# Side-chain requirements of a minibinder against a CGNR zinc finger protein

## The starting interface

The starting design is a helical minibinder of 63 residues that lies against its target, a zinc finger CGNR domain-containing protein from unclassified Actinomycetota, through its first and third helices. All structures and binding changes described here are computed, not measured.

Target sequence: MSVVAIDPFRYDAGTAWLNFLATLGSRFSPAPVERMPTPARLAEWLAHEGLAPAVPPGEADLAAAYELRAALAHVVFALVEGEPVPVPALDLVQDVAARDRPARLAVIGRGLRAAPVPDPLARLARQAVDHLAGPGPHRLRVCGDADCTMVYLDPYGRRRWCGSGCGVRARVRAHRERGHG

Starting binder sequence: MSRKKFRKKLYIRMLEQYLAELERAFKIRGIDPDDARAKGSNRAVSEYWRAAYKLEERKEKNQ

Predicted complex (target, then binder):
């Protein structure tokens, strides 16, 4: 019996809606990696983020996820790189966000849990809009490793790369380009 | 590569990936973005063509 390798999700971008962007790995590199190519992988991701709906996502939900992810990535890229905001892409995001309804809780025994989320993509879009509408700087960056390019949160200005691995690769690459090797 | 050259390449790649992600959604939905009816009635198709135009503009500017 052979084991098929699965591209793991990244959950370390700082917030759920940024982790959603990371479901396309290396997104601005020459070789991006689709980490949720099926409705089942979308369902797995949603469950991990506490966004599970009552009815498992189907093909239409996957298509909607790709559309939202693309539009949101476009908006965020423009913000981080200082390009004009793509208003039509922002409109797509905000139209999705407008479908969101307030979070609900279910009573389970003596505790509380999140009720199933009626429209997980609307919730994600709403979280992104709320973040971007908040006071102060957004603190978003694109990882400078050309093979990574992950969009991540740097709230204190101390993260030059999305993780320690990308930082090591960047320093090694820079050393070799200076000819010290 | 200089940071300025890297950023130009990054922007073009961003537009290319944006189009590719929308195309993936269109394939699932059975939408042909070249169909005039889809273009007029589907916001994602309209955005696809706006981004495609911007990509061609940026390529012409750089070459």
């Amino acid at each position: 019996m052979s084991v098929v390798a699965i591209d793991p999700f990244r959950y370390d971008a700082g917030t759920a809606w940024l982790n959603f962007l990371a479901t396309l790995g290396s997104r601005f590199s020459p070789a991006p990696v689709e980490r949720m190519p099926t409705p089942a992988r979308l369902a797995e991701w949603l469950a991990h983020e506490g966004l599970a709906p009552a009815v498992p996502p189907g093909e239409a939900d996957l298509a909607a996820a790709y559309e939202l992810r693309a539009a949101l990535a476009h908006v965020v890229f423009a913000l981080v790189e200082g390009e004009p905001v793509p208003v039509p892409a922002l409109d797509l995001v905000q139209d999705v966000a407008a479908r969101d309804r307030p979070a609900r809780l279910a009573v389970i025994g003596r505790g509380l849990r999140a009720a199933p989320v009626p429209d997980p993509l609307a919730r994600l879009a709403r979280q992104a809009v709320d973040h971007l509408a908040g006071p102060g700087p957004h603190r978003l960056r694109v990882c400078g490793d050309a093979d990574c390019t992950m969009v991540y949160l740097d709230p204190y200005g101390r993260r030059r790369w999305c993780g320690s691995g990308c930082g090591v690769r960047a320093r090694v690459r820079a050393h070799r380009e200076r000819g010290h090797g | 590569m200089s940071r300025k050259k890297f950023r130009k390449k990054l922007y073009i790649r961003m537009l290319e990936q944006y189009l590719a992600e929308l195309e993936r959604a269109f394939k699932i939905r059975g939408i042909d973005p070249d169909d005039a009816r889809a273009k007029g009635s589907n916001r994602a198709v309209s955005e696809y063509w706006r981004a495609a135009y911007k990509l061609e503009e940026r390529k012409e500017k750089n070459q």

Target residues are labelled as such throughout, and all others belong to the binder. Helix 1 supplies most of the interface. L10 and M14 rest against target F28 and F77, Y18 covers target A70 and H74, and I28 meets target E59, L62, A63 and Y66. Salt bridges join R7 to target E81, E21 to target R27 and R69, R24 to target E34, and R29 to target E67. On helix 3, E47 and R50 lie against target P88, while R43 and R58 pair with target D95 and E83, respectively.

Each trial modifies the template, meaning the best design so far, and is judged against it.

## Peripheral charges and the middle of helix 1

In trial 1, R29D/R43Q is applied, and predicted binding falls steeply. The variant has no reliable bound pose. Aspartate puts a negative charge where R29 paired with target E67, and glutamine cannot keep the salt bridge to target D95. Either could be responsible.

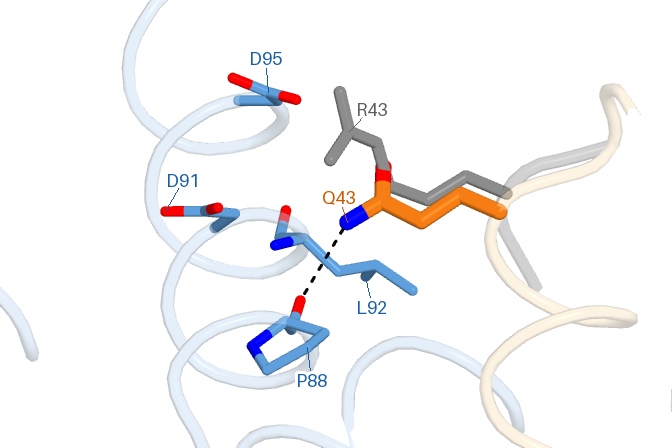
R43Q beside target P88, D91, L92 and D95, with the old side chain gray, the new one orange and target residues blue. Here and below, any dashes link polar atoms that lie close in one sampled model; some don't hold up in repeat predictions, and the text doesn't count them.

The binder of trial 2 carries Y11E/R43I and roughly matches the template in predicted binding, so it is not retained. E11 gives up the tyrosine's contacts with target F77 and E83, while I43 keeps target L92 but loses the pairing with target D95. New contacts, including a hydrogen bond from R13 to the backbone of target F28, may compensate.

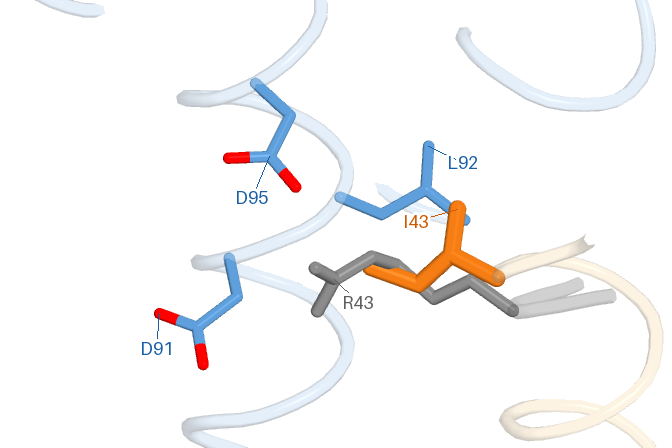
R43I with target D91, L92 and D95.

When E21L/E47M is introduced in trial 3, binding is expected to weaken greatly, and the binder cannot be placed with confidence. Leucine cannot replace the salt bridges from E21 to target R27 and R69. That is a plausible cause, although the methionine substituted beside target P88 and A89 may contribute.

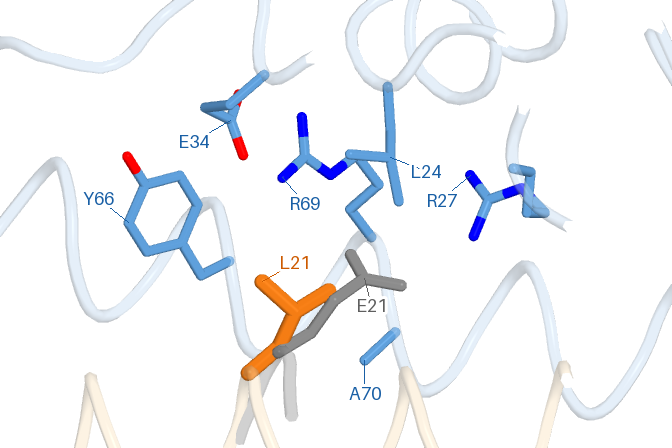
E21L among target L24, R27, R69 and A70.

Should L10V/Y18F be adopted, as in trial 4, the target is predicted to be held more weakly. The shorter valine no longer reaches target F28 and F77. Phenylalanine keeps the ring against target A70 and H74 and adds target A71, so the visible loss is at position 10, though the missing hydroxyl may also matter.

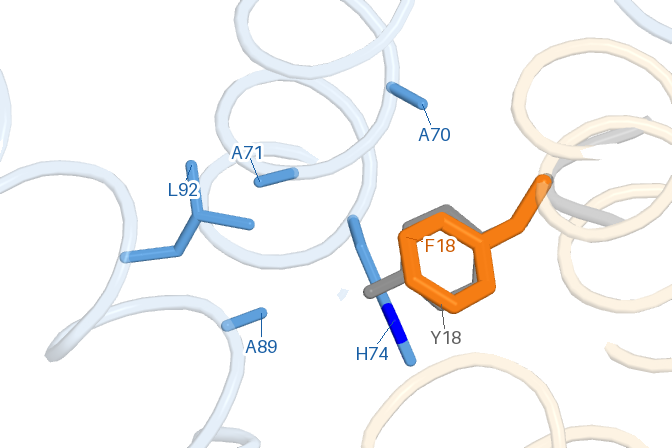
Y18F with target A70, A71 and H74.

## The aromatic patch and its surroundings

Incorporating K5E/M14N in trial 5 raises predicted affinity, and this variant becomes the template. Asparagine preserves the methionine's contacts with target F28 and F77 and forms a hydrogen bond to target H74, suggesting that a small polar group suits the histidine edge of this patch. Position 5 makes no lasting contact in either form, but an effect of its charge reversal cannot be excluded.

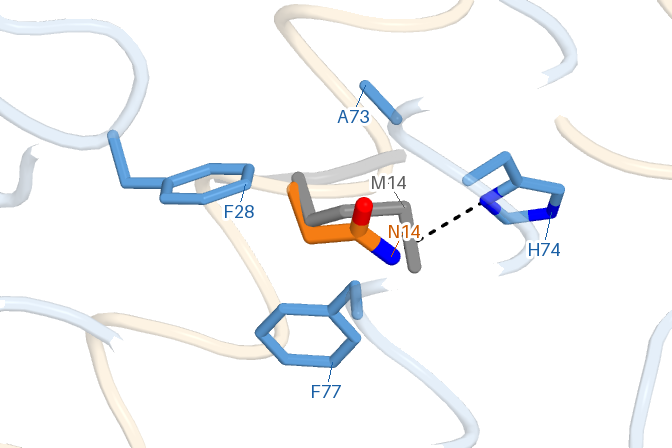
M14N with target F28, H74 and F77.

Predicted affinity for the L10M/E47D variant of trial 6 stays about the same, and the template stands. M10 keeps target F28 but exchanges target F77 and V142 for target E81, while the shorter D47 only grazes target P88. Added contacts from N14 and L15 to target H74 may offset these losses.

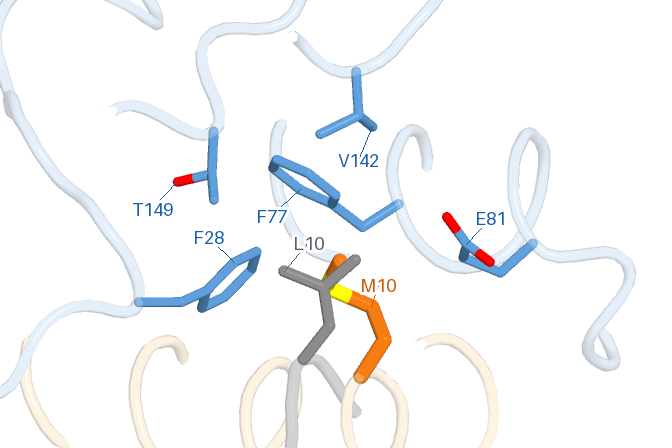
L10M with target F28, F77, E81 and V142.

## Charged contacts along both helices

If L10H/R24K is applied, as in trial 7, computed binding stays essentially flat, and neither substitution is kept. Histidine leaves target F77 and V142 but still touches target F28 and gains a hydrogen bond to target E81. Lysine preserves the salt bridge to target E34, loses the hydrogen bond to target Y66 and sits near the like charge of target R69. The exchanges appear to balance.

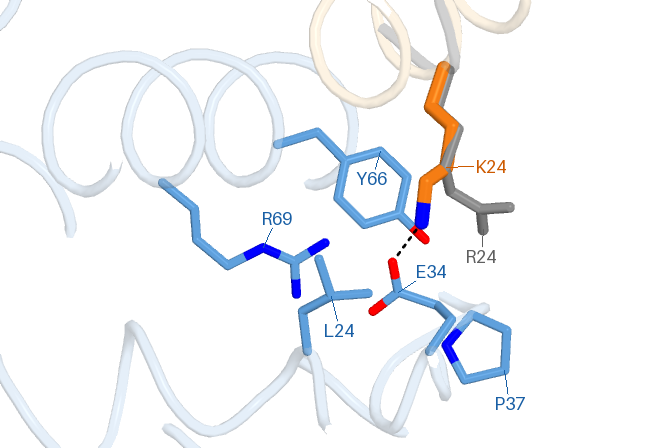
R24K with target E34, Y66 and R69.

The binder of trial 8, carrying E21I/E47F, falls far short of the template in predicted binding and has no dependable pose. As in trial 3, both glutamates become hydrophobic. Nonpolar bulk seems a poor replacement for at least one of them, most plausibly E21 with its two arginine partners on the target.

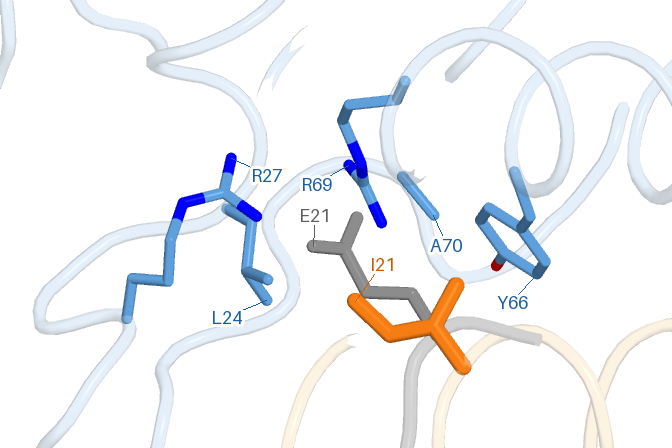
E21I among target L24, R27, R69 and A70.

With R24D/R43Q introduced in trial 9, modelled binding weakens. D24 still touches target Y66 but loses the hydrogen bond to it, and brings a negative charge to a position that faced target E34. Q43 touches target L92 and replaces the salt bridge to target D95 with a hydrogen bond. A poorer match to these acidic sites may explain the decline.

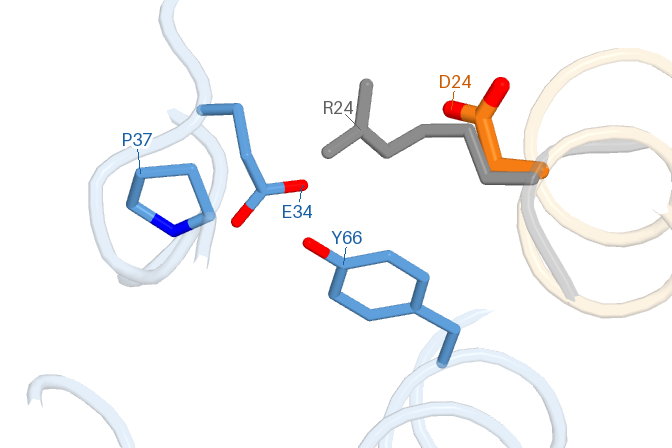
R24D with target E34, P37 and Y66.

Should Y11R/R43K be adopted, as in trial 10, the target is expected to be held more tightly, and the pair is carried forward. R11 lies against target F77 as the tyrosine did, while adding salt bridges to target E81 and E83. Its long, positively tipped chain seems well suited to an aromatic surface bordered by acids. K43 keeps the pairing with target D95 and adds contact with target L92, so both substitutions may help.

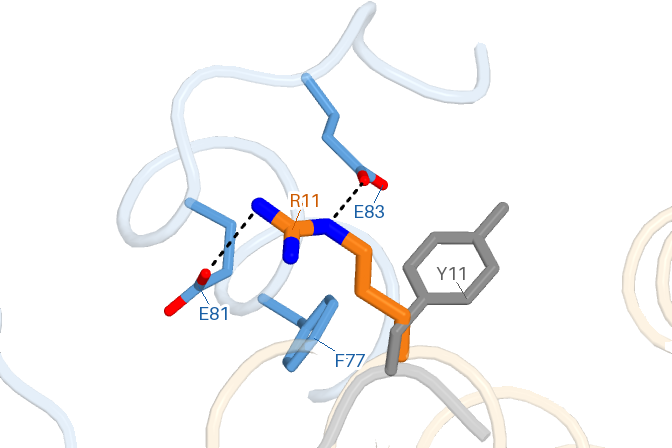
Y11R with target F77, E81 and E83.

## Helix 3 and the central turns of helix 1

Incorporating S2T/R50K in trial 11 reduces predicted affinity. Position 2, in a loop, has no stable contact before or after. In this template R50 donates a hydrogen bond to target H74, whereas lysine finds no lasting partner. K43 also loses target L92 and D95, which suggests that helix 3 is less well seated.

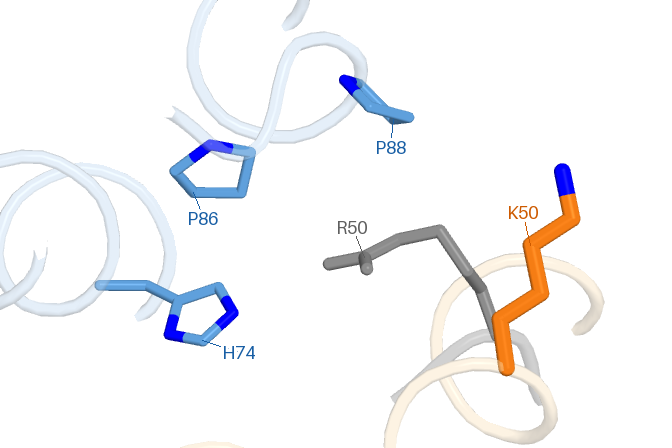
R50K with target H74, P86 and P88.

Predicted affinity for the Q17Y/R50H variant of trial 12 drops sharply. Tyrosine keeps target R27 and P32 but loses target L24, and the shorter H50 does not engage target H74. R11 also parts from target F77 and E81, so the disturbance appears to spread beyond the substituted sites.

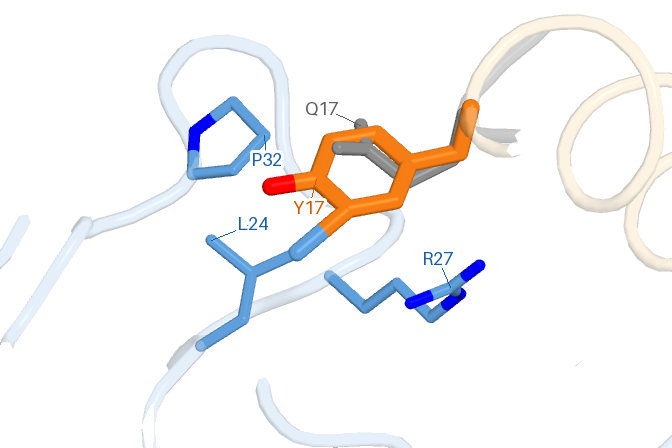
Q17Y with target L24, R27 and P32.

When L19M/R24M is applied in trial 13, computed binding goes up, giving a new template. M24 stays against target Y66 and gives up the salt bridge to target E34, but it also removes a positive charge from beside target R69. Relief of that repulsion may outweigh the lost pairing. Position 19 has no persistent target contact, though it could act through the fold. The hydrogen bond from R50 to target H74 disappears, so that bond seems dispensable.

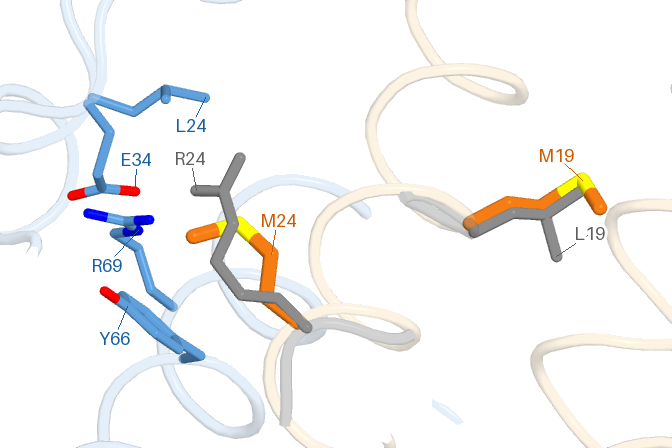
R24M and L19M, with target L24, E34, Y66 and R69.

Carrying E47A/R50K, the binder of trial 14 is predicted to underperform the template by a wide margin. Both positions still touch target P88, but alanine loses the glutamate's contacts with target A89 and L92, including a hydrogen bond to the backbone of the former. This may loosen helix 3, although R50K, also present in the weaker variant of trial 11, could share responsibility.

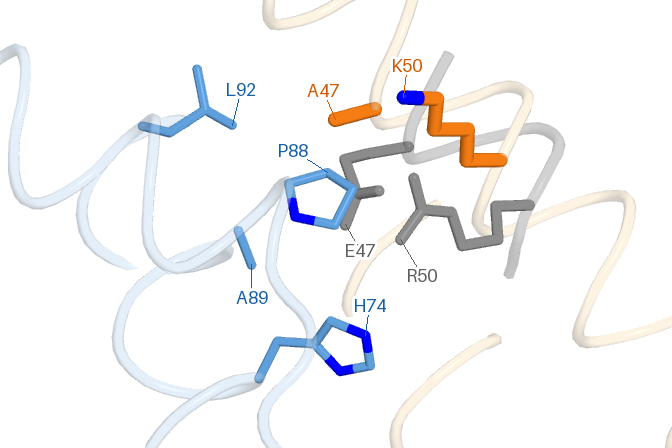
E47A and R50K with target H74, P88, A89 and L92.

## The acidic rim and the site of Y18

If L10D/R11V is introduced, as in trial 15, predicted binding weakens severely. Aspartate abandons target F28 and F77 and lies near the like charge of target E81, while valine forfeits both salt bridges of R11. The pose shifts, and F6 and R7 lose contacts too. Repulsion and lost packing probably act together.

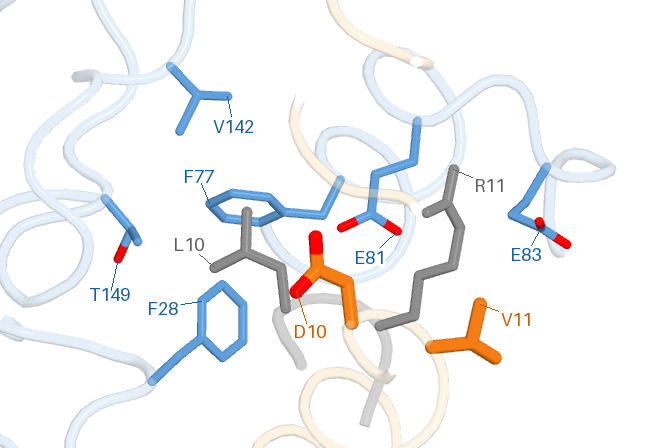
L10D and R11V with target F28, F77, E81 and E83.

Should Y18K/R58E be adopted, as in trial 16, the modelled hold on the target becomes far weaker, with no trustworthy pose. Lysine replaces the ring covering target A70 and H74 with a flexible charged chain, and glutamate reverses the charge that paired with target E83. Either change could unsettle the complex.

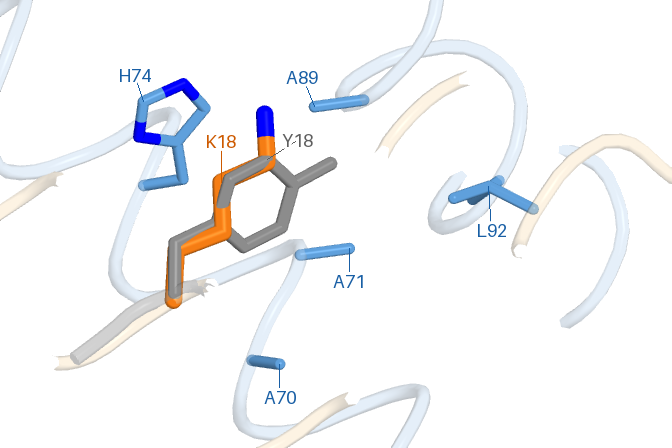
Y18K, with the variant laid onto the template's pose, beside target A70, A71 and H74.

Incorporating Y18F/R58V in trial 17 lowers predicted affinity. F18 retains contact with target A70 and H74, but V58 loses the salt bridge to target E83, and R11 loses its own to target E81. The lost pairings offer an explanation, yet both variants containing Y18F fare worse, so the tyrosine hydroxyl may have a role that the contacts do not reveal.

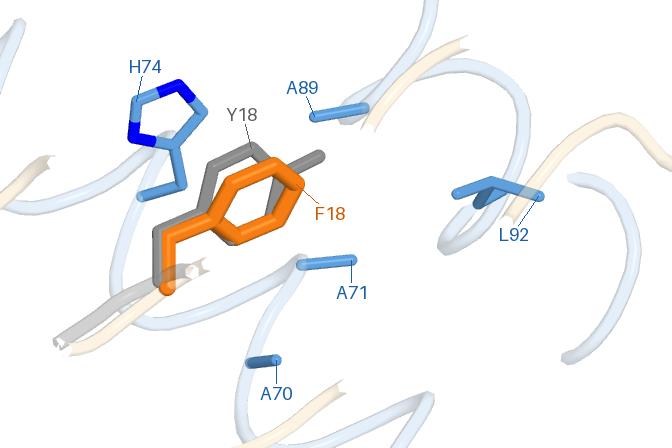
Y18F with target A70, A71, H74, A89 and L92.

## The interface as a whole

The best design is the template from trial 13, which carries K5E/Y11R/M14N/L19M/R24M/R43K. Its predicted binding is far better than that of the starting design, and its interface is modelled with confidence.

Final binder sequence: MSRKEFRKKLRIRNLEQYMAELEMAFKIRGIDPDDARAKGSNKAVSEYWRAAYKLEERKEKNQ

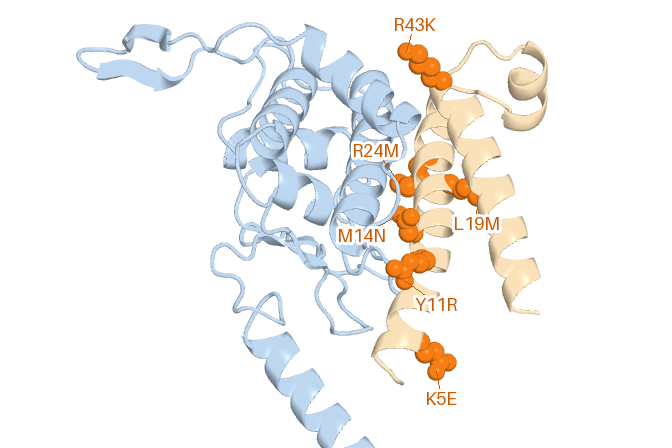
The final complex, with the target pale blue, the binder pale orange and side chains that differ from the start as orange spheres.

Because substitutions come in pairs, preferences at single positions remain inferences. The predictions favor a long helix that covers target F28 and F77 with leucine or a similarly sized residue at position 10, offers asparagine at 14 to target H74, and keeps glutamine at 17 and tyrosine at 18. Methionine at 24 and the unvaried I28 provide uncharged packing on target Y66. Around these contacts, the favored charges complement the target: glutamate at 21 for target R27 and R69, and arginines at 7, 11, 29 and 58 for target E81, E83 and E67. On helix 3, the predictions also favor glutamate at 47 and arginine at 50 beside target P88, with lysine at the more tolerant position 43.

They disfavor acids at 10, 24, 29 and 58, hydrophobic replacement of the glutamates at 21 and 47, lysine in place of the ring at 18, and shortening to valine at 10, alanine at 47, or lysine or histidine at 50.